Tuning a helical minibinder against a bacterial polyketide cyclase

Target, a bacterial polyketide cyclase: MKSYEVHRHIEAEPAVVWAALTDSDRLIAADTGIQRIDGRMELGDTFTLWSEAVPGRGFKTRVTLREAPLRMVWEGGLPAGLFRGVRSFTLTPSAGGTDFVMREEFTGPMLALIWRNMPDLQPHFDTFAEGLGRTTEATR

Starting binder: SYKKEAAETYKAIKEFYAAVGKVQKAYGQKVKEEPTEANKKKAKDDSKEMLDEMDYLKAQSKKNLGEAYKKEKAENN

In silico complex, binder last:
Amino acid sequence: MKSYEVHRHIEAEPAVVWAALTDSDRLIAADTGIQRIDGRMELGDTFTLWSEAVPGRGFKTRVTLREAPLRMVWEGGLPAGLFRGVRSFTLTPSAGGTDFVMREEFTGPMLALIWRNMPDLQPHFDTFAEGLGRTTEATR
Amino acid sequence: SYKKEAAETYKAIKEFYAAVGKVQKAYGQKVKEEPTEANKKKAKDDSKEMLDEMDYLKAQSKKNLGEAYKKEKAENN
């Protein structure tokens, strides 16, 4: 298993952070690194995601958990479990706002080949958290 | 080294092809047992997705190996 994770304290309440996190147009307009989202982010929905991490490639993703305003999970990868990415968003109330965690775990028999050909996603995770924080803190 | 990275990459690509072949065979068996239009479409669409990823990874691996070769050659001068 391989993974990436980012933590950020955001000076906005969980419901405010959640509204931005689940608003595709807002994510795209903020400096989160998200370039395009085709589809809806409702439970069970599939959408396609383009980001600055891998320009020019869309990644099909499904929302497998959505518990507003605290938690959402996206699952992507290849058919038949050849490669699986599970991205989780966790919003925990804390003093002065929200402790935000975004984590993605990668599994599957093709992980070794895919991982060696992936860019380092940590800066893109960092950018996502920073952009989400700025856009939500600006509306307080 | 370049030789080690090339061997590992070739092995991983070979394993990917083998894994895709097993999945395609399983989808074919499912269609044979339950020849619905949904099963036929899933088999076709999923096979295309896997093959497109194979093509992408082959291209990226070739690029990465080329960079590794150039780096090793520069270090030996």
């Amino acid at each position: 298993m391989k993974s990436y994770e980012v933590h950020r304290h955001i000076e906005a309440e969980p419901a405010v952070v959640w509204a931005a996190l689940t608003d595709s147009d807002r994510l795209i307009a903020a400096d989160t690194g998200i370039q395009r989202i085709d589809g809806r982010m409702e439970l069970g929905d599939t959408f396609t995601l383009w980001s600055e991490a891998v320009p020019g490639r869309g990644f099909k993703t499904r929302v497998t958990l959505r518990e507003a305003p605290l938690r959402m999970v996206w699952e992507g990868g290849l058919p038949a479990g050849l490669f699986r990415g599970v991205r989780s968003f966790t919003l925990t109330p804390s003093a002065g706002g929200t402790d935000f965690v975004m984590r993605e775990e990668f599994t599957g028999p093709m992980l070794a080949l895919i991982w060696r050909n992936m860019p380092d996603l940590q800066p893109h995770f960092d950018t996502f958290a920073e952009g989400l924080g700025r856009t939500t803190e600006a509306t307080r | 080294s370049y030789k080690k990275e090339a061997a590992e990459t070739y092995k991983a690509i070979k394993e990917f092809y083998a894994a895709v072949g097993k999945v395609q065979k399983a989808y074919g068996q499912k269609v044979k047992e339950e020849p619905t239009e949904a099963n036929k479409k899933k088999a076709k669409d999923d096979s295309k997705e896997m093959l497109d990823e194979m093509d992408y990874l082959k291209a990226q691996s070739k690029k990465n190996l080329g960079e590794a070769y150039k780096k090793e050659k520069a270090e030996n001068n």

The site combined a hydrophobic target loop (L78, P79, A80, L82) with a helical stretch carrying M110, L113 and I114. Polar partners came from target R116 and N117 in that stretch and target R57 in another loop. The binder engaged this surface with two helices. It is 77 residues long, so higher numbers always belong to the target, and lower-numbered target residues are labelled as such. All structures and effects here are a model's predictions, not experimental measurements.

Each trial was made on the best design so far, called the parent. Trial 1 was L57F/S61E in the binder's helix 2, where L57 had touched target L113, I114 and N117, and S61 had hydrogen bonded to N117. The pair was flagged as a possible affinity gain and became the parent. F57 kept only L113, while E61 still bonded to N117 and added a salt bridge to R116. That charge pairing may have helped, but neither replacement was tested alone.

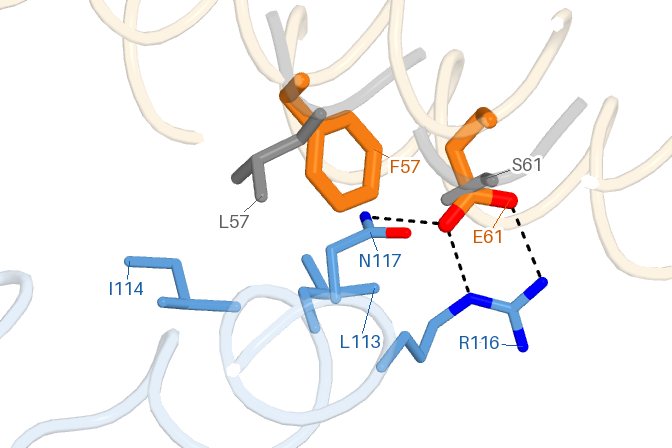
L57F/S61E with target L113, I114, R116 and N117, showing old side chains in gray, new ones in orange and target residues in blue. Only one of the repeated predictions is pictured each time, with dashes for its possible hydrogen bonds; some don't hold up in repeat predictions, and the text doesn't count them.

Trial 2 was F16I in helix 1, where the ring had rested on target M110. It came out far worse than the parent in predicted binding. I16 reached both M110 and L113, but neighboring A12, E15 and A19 lost their contacts, suggesting that the branched side chain changed how the helix sat.

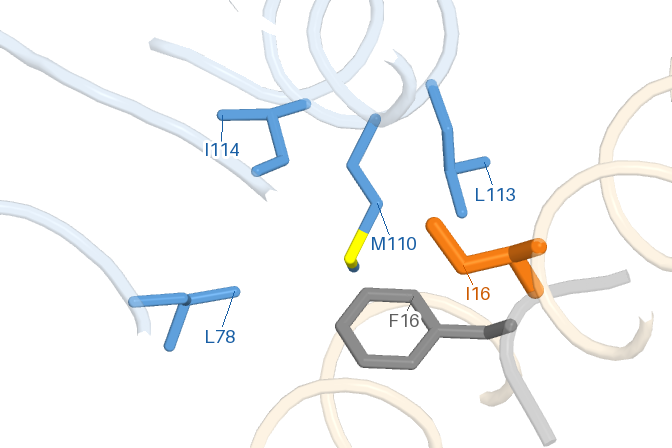
F16I with target L78, M110, L113 and I114.

Trial 3, A12E, replaced a helix 1 alanine lying against target R116. When it was introduced into the parent, predicted binding declined sharply. E12 formed a salt bridge with R116 and also touched L113, so the contacts did not explain the loss.

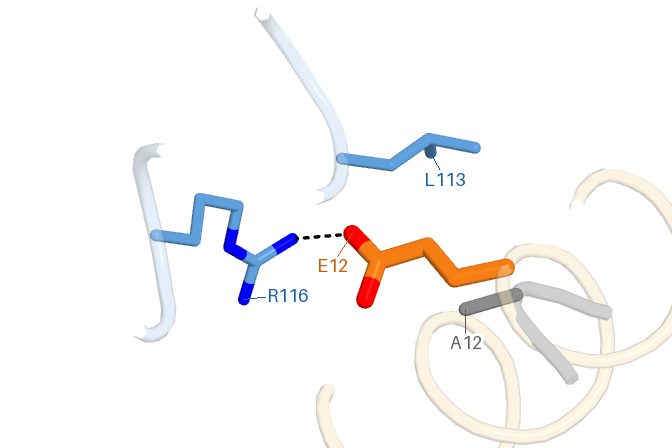
A12E with target L113 and R116.

Trial 4 was E49N/F57G, at helix 2 positions that had touched target P79 and L113, respectively. In the model, the pair seemed very unfavorable to binding. No reliable bound arrangement emerged. Glycine removes the ring and tends to destabilize helices, a plausible cause, though E49N may have contributed.

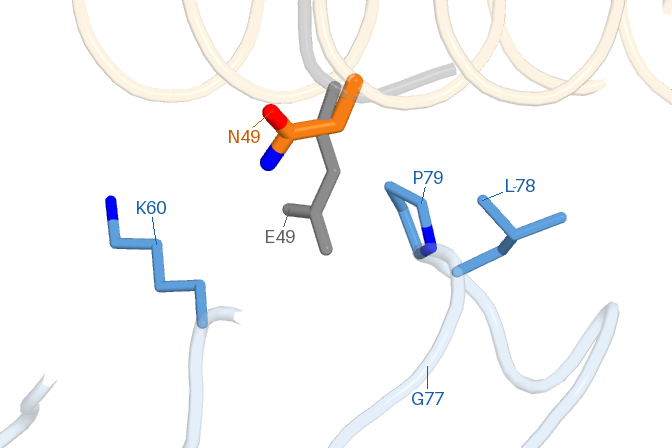
E49N with target K60, G77, L78 and P79.

Trial 5, E53D/E61D, shortened two acids. E53 had paired with target R57 and leaned on L78, while E61 had engaged R116 and N117. Versus the parent, this was predicted to bind far worse, and its placement was uncertain. Aspartate keeps the charge but is one methylene shorter, which may have compromised the geometry at either site.

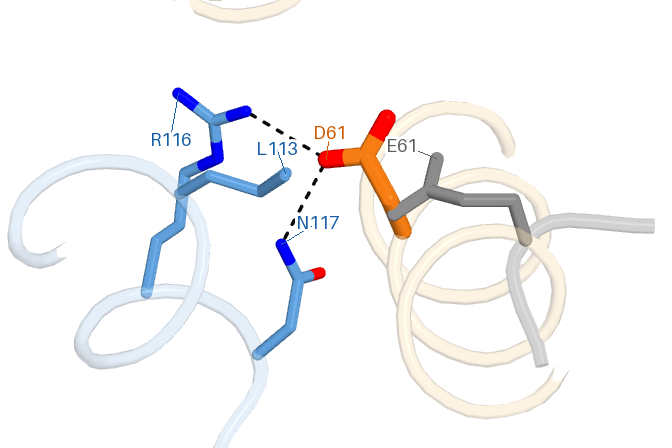
E61D with target L113, R116 and N117.

Trial 6 was F16M, again replacing the ring on target M110. With it introduced, predicted affinity fell. M16 touched M110 and L113, and A12, E15 and A19 lost the same contacts as with isoleucine. The penalty was smaller, perhaps because a flexible, unbranched chain fits a helix more easily.

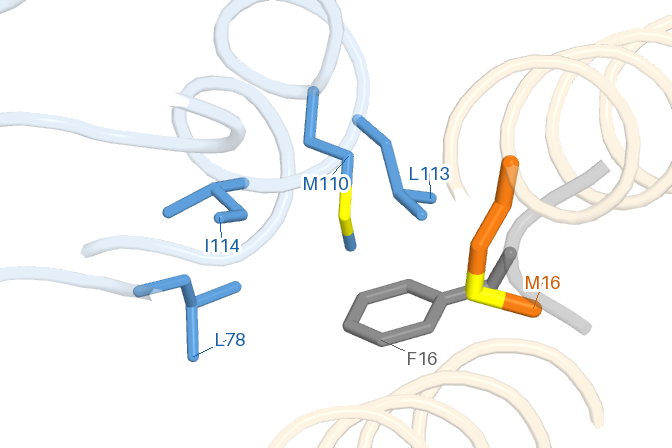
F16M with target L78, M110, L113 and I114.

Trial 7 was E49V/E53D. E49 had lain against target P79, and E53 against target R57 and L78. The pair was flagged for a large predicted affinity loss. The model gave no dependable complex to inspect, although the shorter acid and valine's modest helix propensity were both possible causes.

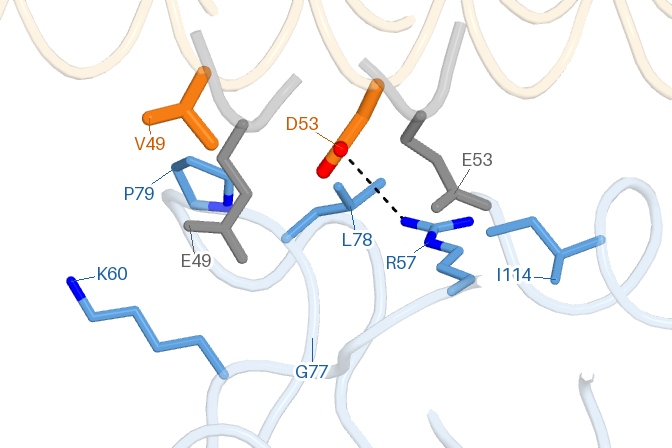
E49V/E53D with target R57, K60, G77, L78, P79 and I114.

Trial 8 changed helix 1 with E5D/E15K/F16S/A19L. E5 had lacked a stable partner, E15 had touched target L113, and F16 and A19 had shared M110. Computed binding was worse than the parent's. S16 kept M110, L19 moved to P109, D5 only grazed R116, and K15 left the interface. Reduced hydrophobic cover on M110 may have mattered, but no single replacement could be blamed.

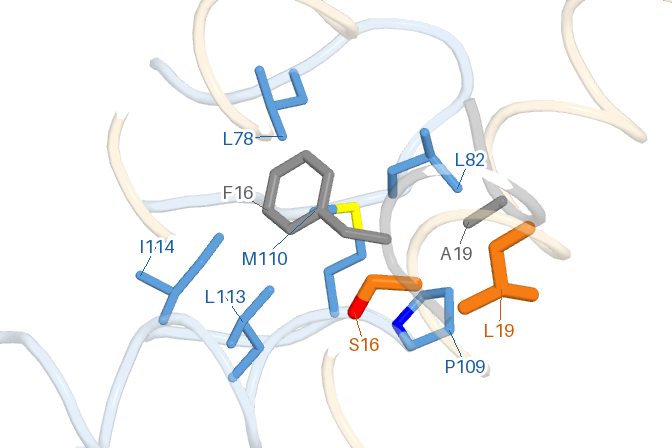
F16S/A19L with target L78, L82, P109, M110, L113 and I114.

Trial 9 was E53D alone, at the acid contacting target R57 and L78. When it went into the parent, modelled binding declined steeply. D53 retained both the salt bridge and the L78 contact, while A12 lost R116. Possibly the shorter chain held its partners only by shifting the binder. This replacement could account for much of the loss in trials 5 and 7.

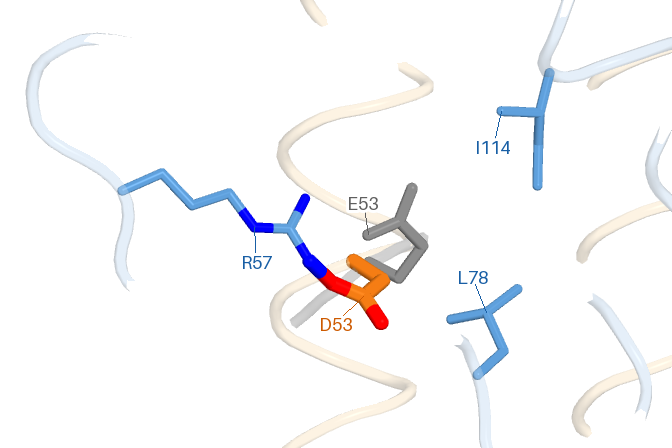
E53D with target R57, L78 and I114.

Trial 10 was E8Y/T9M/E53S/Q60A. E8 and T9 had brushed target R116, E53 had engaged target R57 and L78, and Q60 had touched N117. The set seemed inconsequential for predicted binding and was not kept. S53 held L78 without the salt bridge, A60 still met N117, and M9 had no steady partner. Y8 settled against R116 and E5 paired with it, which may have offset the missing bridge.

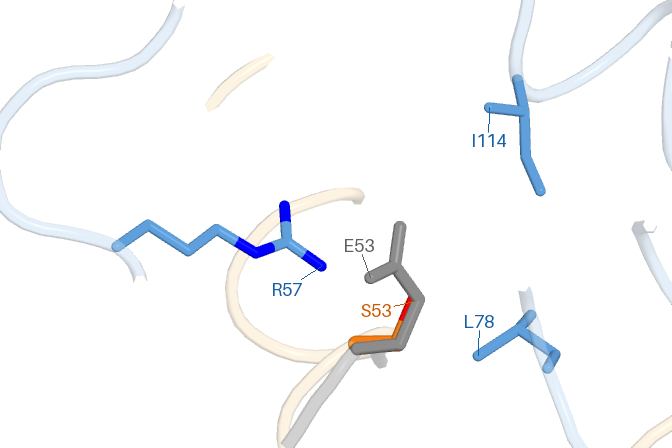
E53S with target R57, L78 and I114.

Trial 11, A12V, enlarged the alanine beside target R116. Versus the parent, it was expected to bind worse. V12 touched L113 instead, and F57 lost its own contact there. The valine may have disturbed packing around that leucine, at a cost that a new salt bridge from E5 to R116 did not repay.

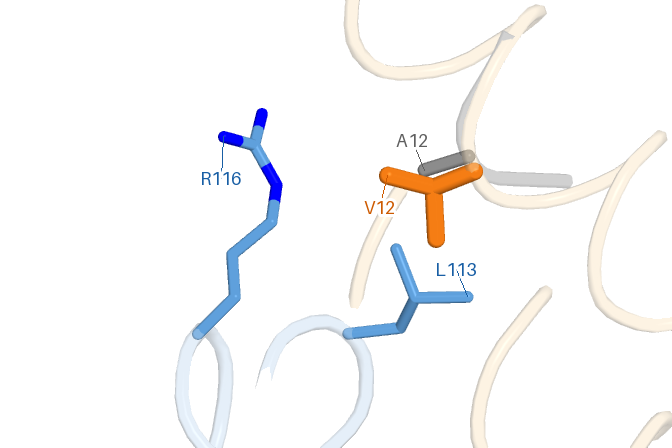
A12V with target L113 and R116.

Trial 12, A12G/F57A, trimmed residues that had rested on target R116 and L113, respectively. With both introduced, computed affinity fell a long way. G12 barely reached L113, and A57 only skimmed L113 and N117. Lost hydrophobic packing and a more flexible helix 1 were both plausible reasons.

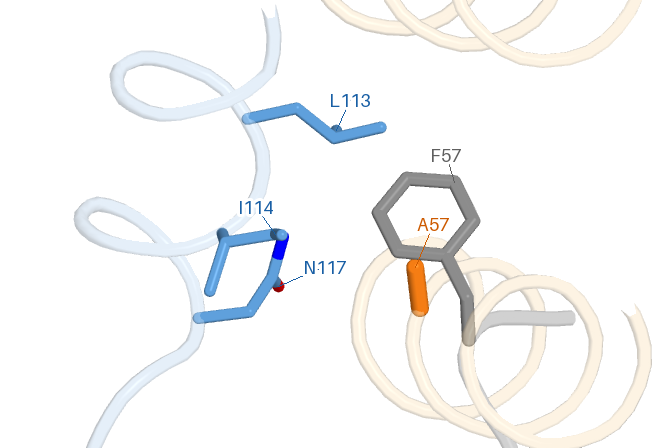
F57A with target L113, I114 and N117.

Trial 13 was D45L, at a helix 2 position without a consistent target contact. It registered as a possible neutral change for affinity, and the parent stayed. L45 found no steady partner either, so the added hydrophobic surface presumably had little to bury against.

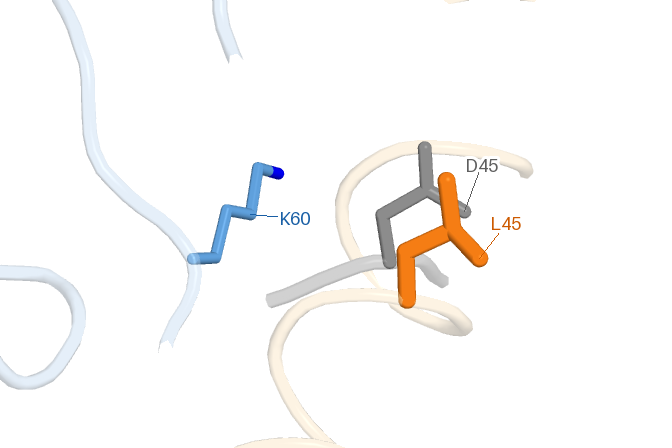
D45L with target K60.

Trial 14, D46E/M50A, changed two helix 2 residues that both lay on target P79. The prediction was far worse than for the parent. E46 kept the proline, but A50 no longer reached the target, and V23 moved from A80 to P79. Losing methionine's bulk against this nonpolar loop was a likely cause, though it was not isolated.

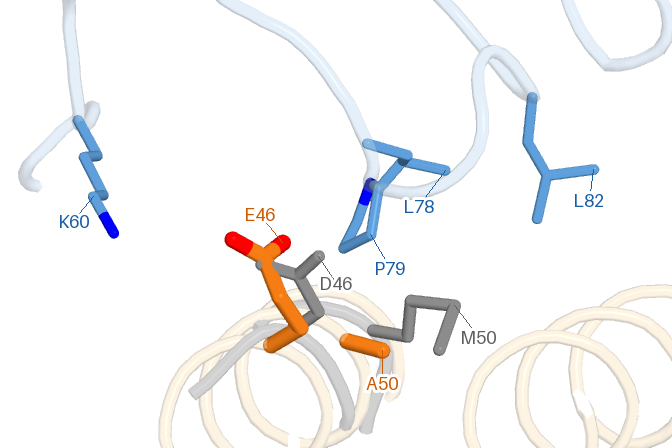
D46E/M50A with target K60, L78, P79 and L82.

Trial 15 was N64K, at a helix 2 residue that had hydrogen bonded to target N117. When it was introduced, predicted binding improved, and this became the parent. K64 bonded to the backbone of R116, while F16 gained L113 and M50 gained L82. Lysine's long reach to a backbone carbonyl, along with the added packing, apparently outweighed having its positive charge near the arginine.

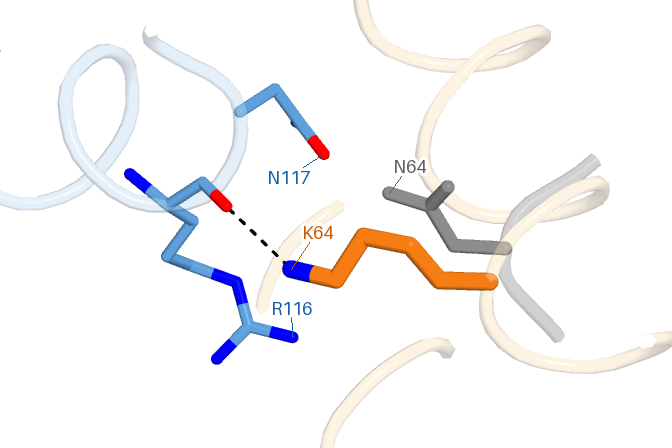
N64K with target R116 and N117.

Trial 16 was A12L, at the alanine still resting on target R116. In the new parent, it seemed unfavorable to modelled binding. L12 touched A112, L113 and R116, but E15, A19 and Q60 lost their contacts. The larger side chain may have won its packing at the expense of the fit elsewhere.

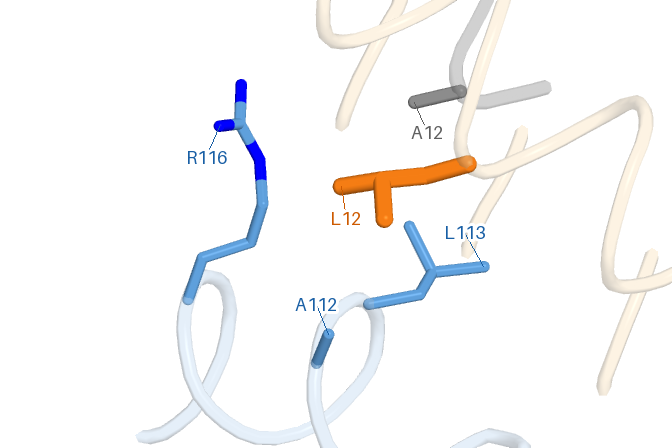
A12L with target A112, L113 and R116.

Trial 17 was A12E/F16S/V20I/E61S. A12 had touched target R116, F16 had covered M110 and L113, V20 had lacked a steady partner, and E61 had engaged R116 and N117. Versus the parent, the set was predicted to bind better, and it was carried forward. E12 lay against A112 and L113 and joined E8 in salt bridging to R116. S16 kept M110, I20 spanned L82 and M110, and the restored S61 recovered its original hydrogen bonding to N117.

A12E had been strongly disfavored alone, so context evidently mattered. Removing E61 may have freed R116 to pair with helix 1, while I20 may have supplied packing given up at position 16. Neither idea was tested separately.

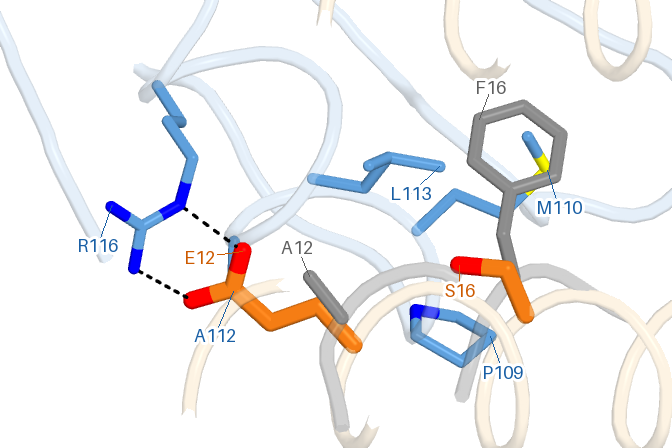
F16S/A12E with target P109, M110, A112, L113 and R116, the old binder laid onto the new pose.

Trial 18 was S16Y/E53L/F57Y/S61T. S16 had touched target M110, E53 had engaged target R57 and L78, F57 had covered L113, I114 and N117, and S61 had bonded to N117. With these introduced, predicted affinity fell sharply. The binder could not be placed with confidence. Losing the acid or crowding the interface with tyrosines might each have contributed.

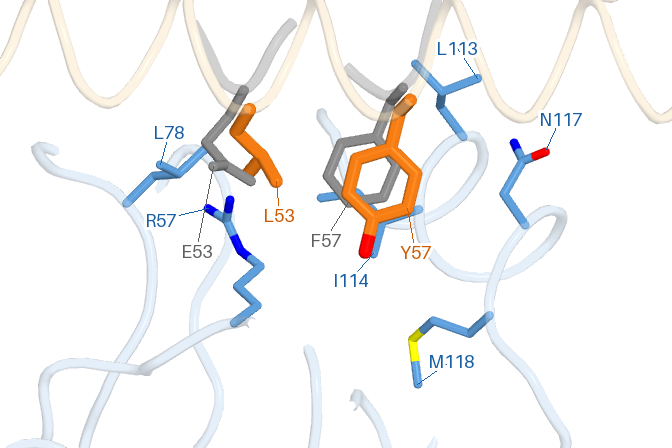
F57Y/E53L with target R57, L78, L113, I114, N117 and M118.

Trial 19 was T9Q/M54Y/Q60Y/S61H. T9 had grazed target R116, M54 had rested on L113, and Q60 and S61 had engaged N117. The set was flagged as a possible large loss of affinity. Q9 met R116, Y60 bonded to N117, and H61 bonded to the backbone of L113, but Y54 only brushed M110 and L113. Y56 also lost target R57, and K64 its backbone bond, suggesting that the bulkier residues had displaced helix 2.

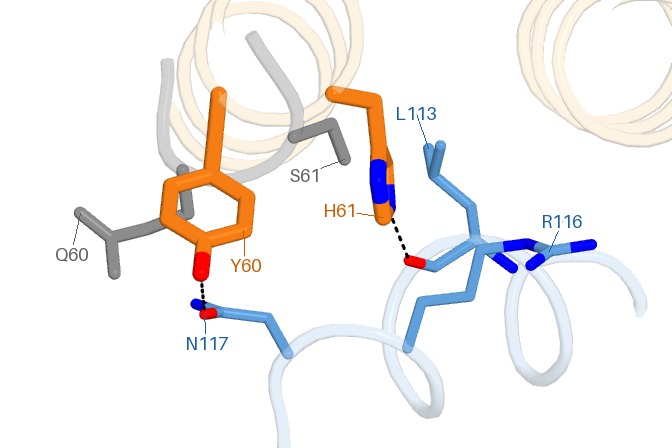
S61H/Q60Y with target L113, R116 and N117.

The best design was the one from trial 17, predicted to bind far better than the start and with a confidently modelled interface. It carried A12E/F16S/V20I/L57F/N64K, position 61 having returned to serine.

Final binder: SYKKEAAETYKEIKESYAAIGKVQKAYGQKVKEEPTEANKKKAKDDSKEMLDEMDYFKAQSKKKLGEAYKKEKAENN

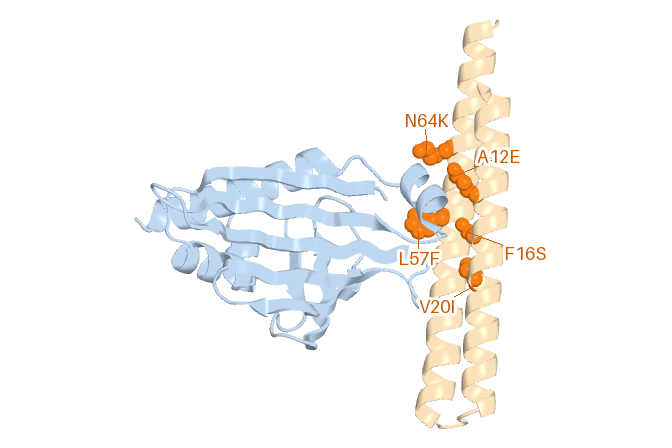
The final complex, with the target pale blue, the binder pale orange and side chains that differ from the start as orange spheres.

The predictions favored a hydrophobic center, with binder I20, V23 and M50 covering the target's P79 to L82 loop, I20 also reaching M110, and I13, M54 and F57 gathered on L113. Around it they favored polar side chains of the appropriate reach: glutamates at 8 and 12 for target R116, glutamate at 53 for target R57, a small hydrogen bonding serine at 61 for N117, and lysine at 64 for the R116 backbone. E12 and S16 were favored only alongside I20 and S61, so those four are best treated as a unit.

The predictions disfavored aspartate at 53, even with its salt bridge intact, although serine was tolerated there in one combination. They also went against every lone replacement tried at 12 or 16, the combinations that stripped bulk from 50 or 57, and those that introduced several aromatic side chains at once. New contacts often came with weaker predicted binding, so a replacement is best judged by what the rest of the interface keeps as well as by what the new side chain touches.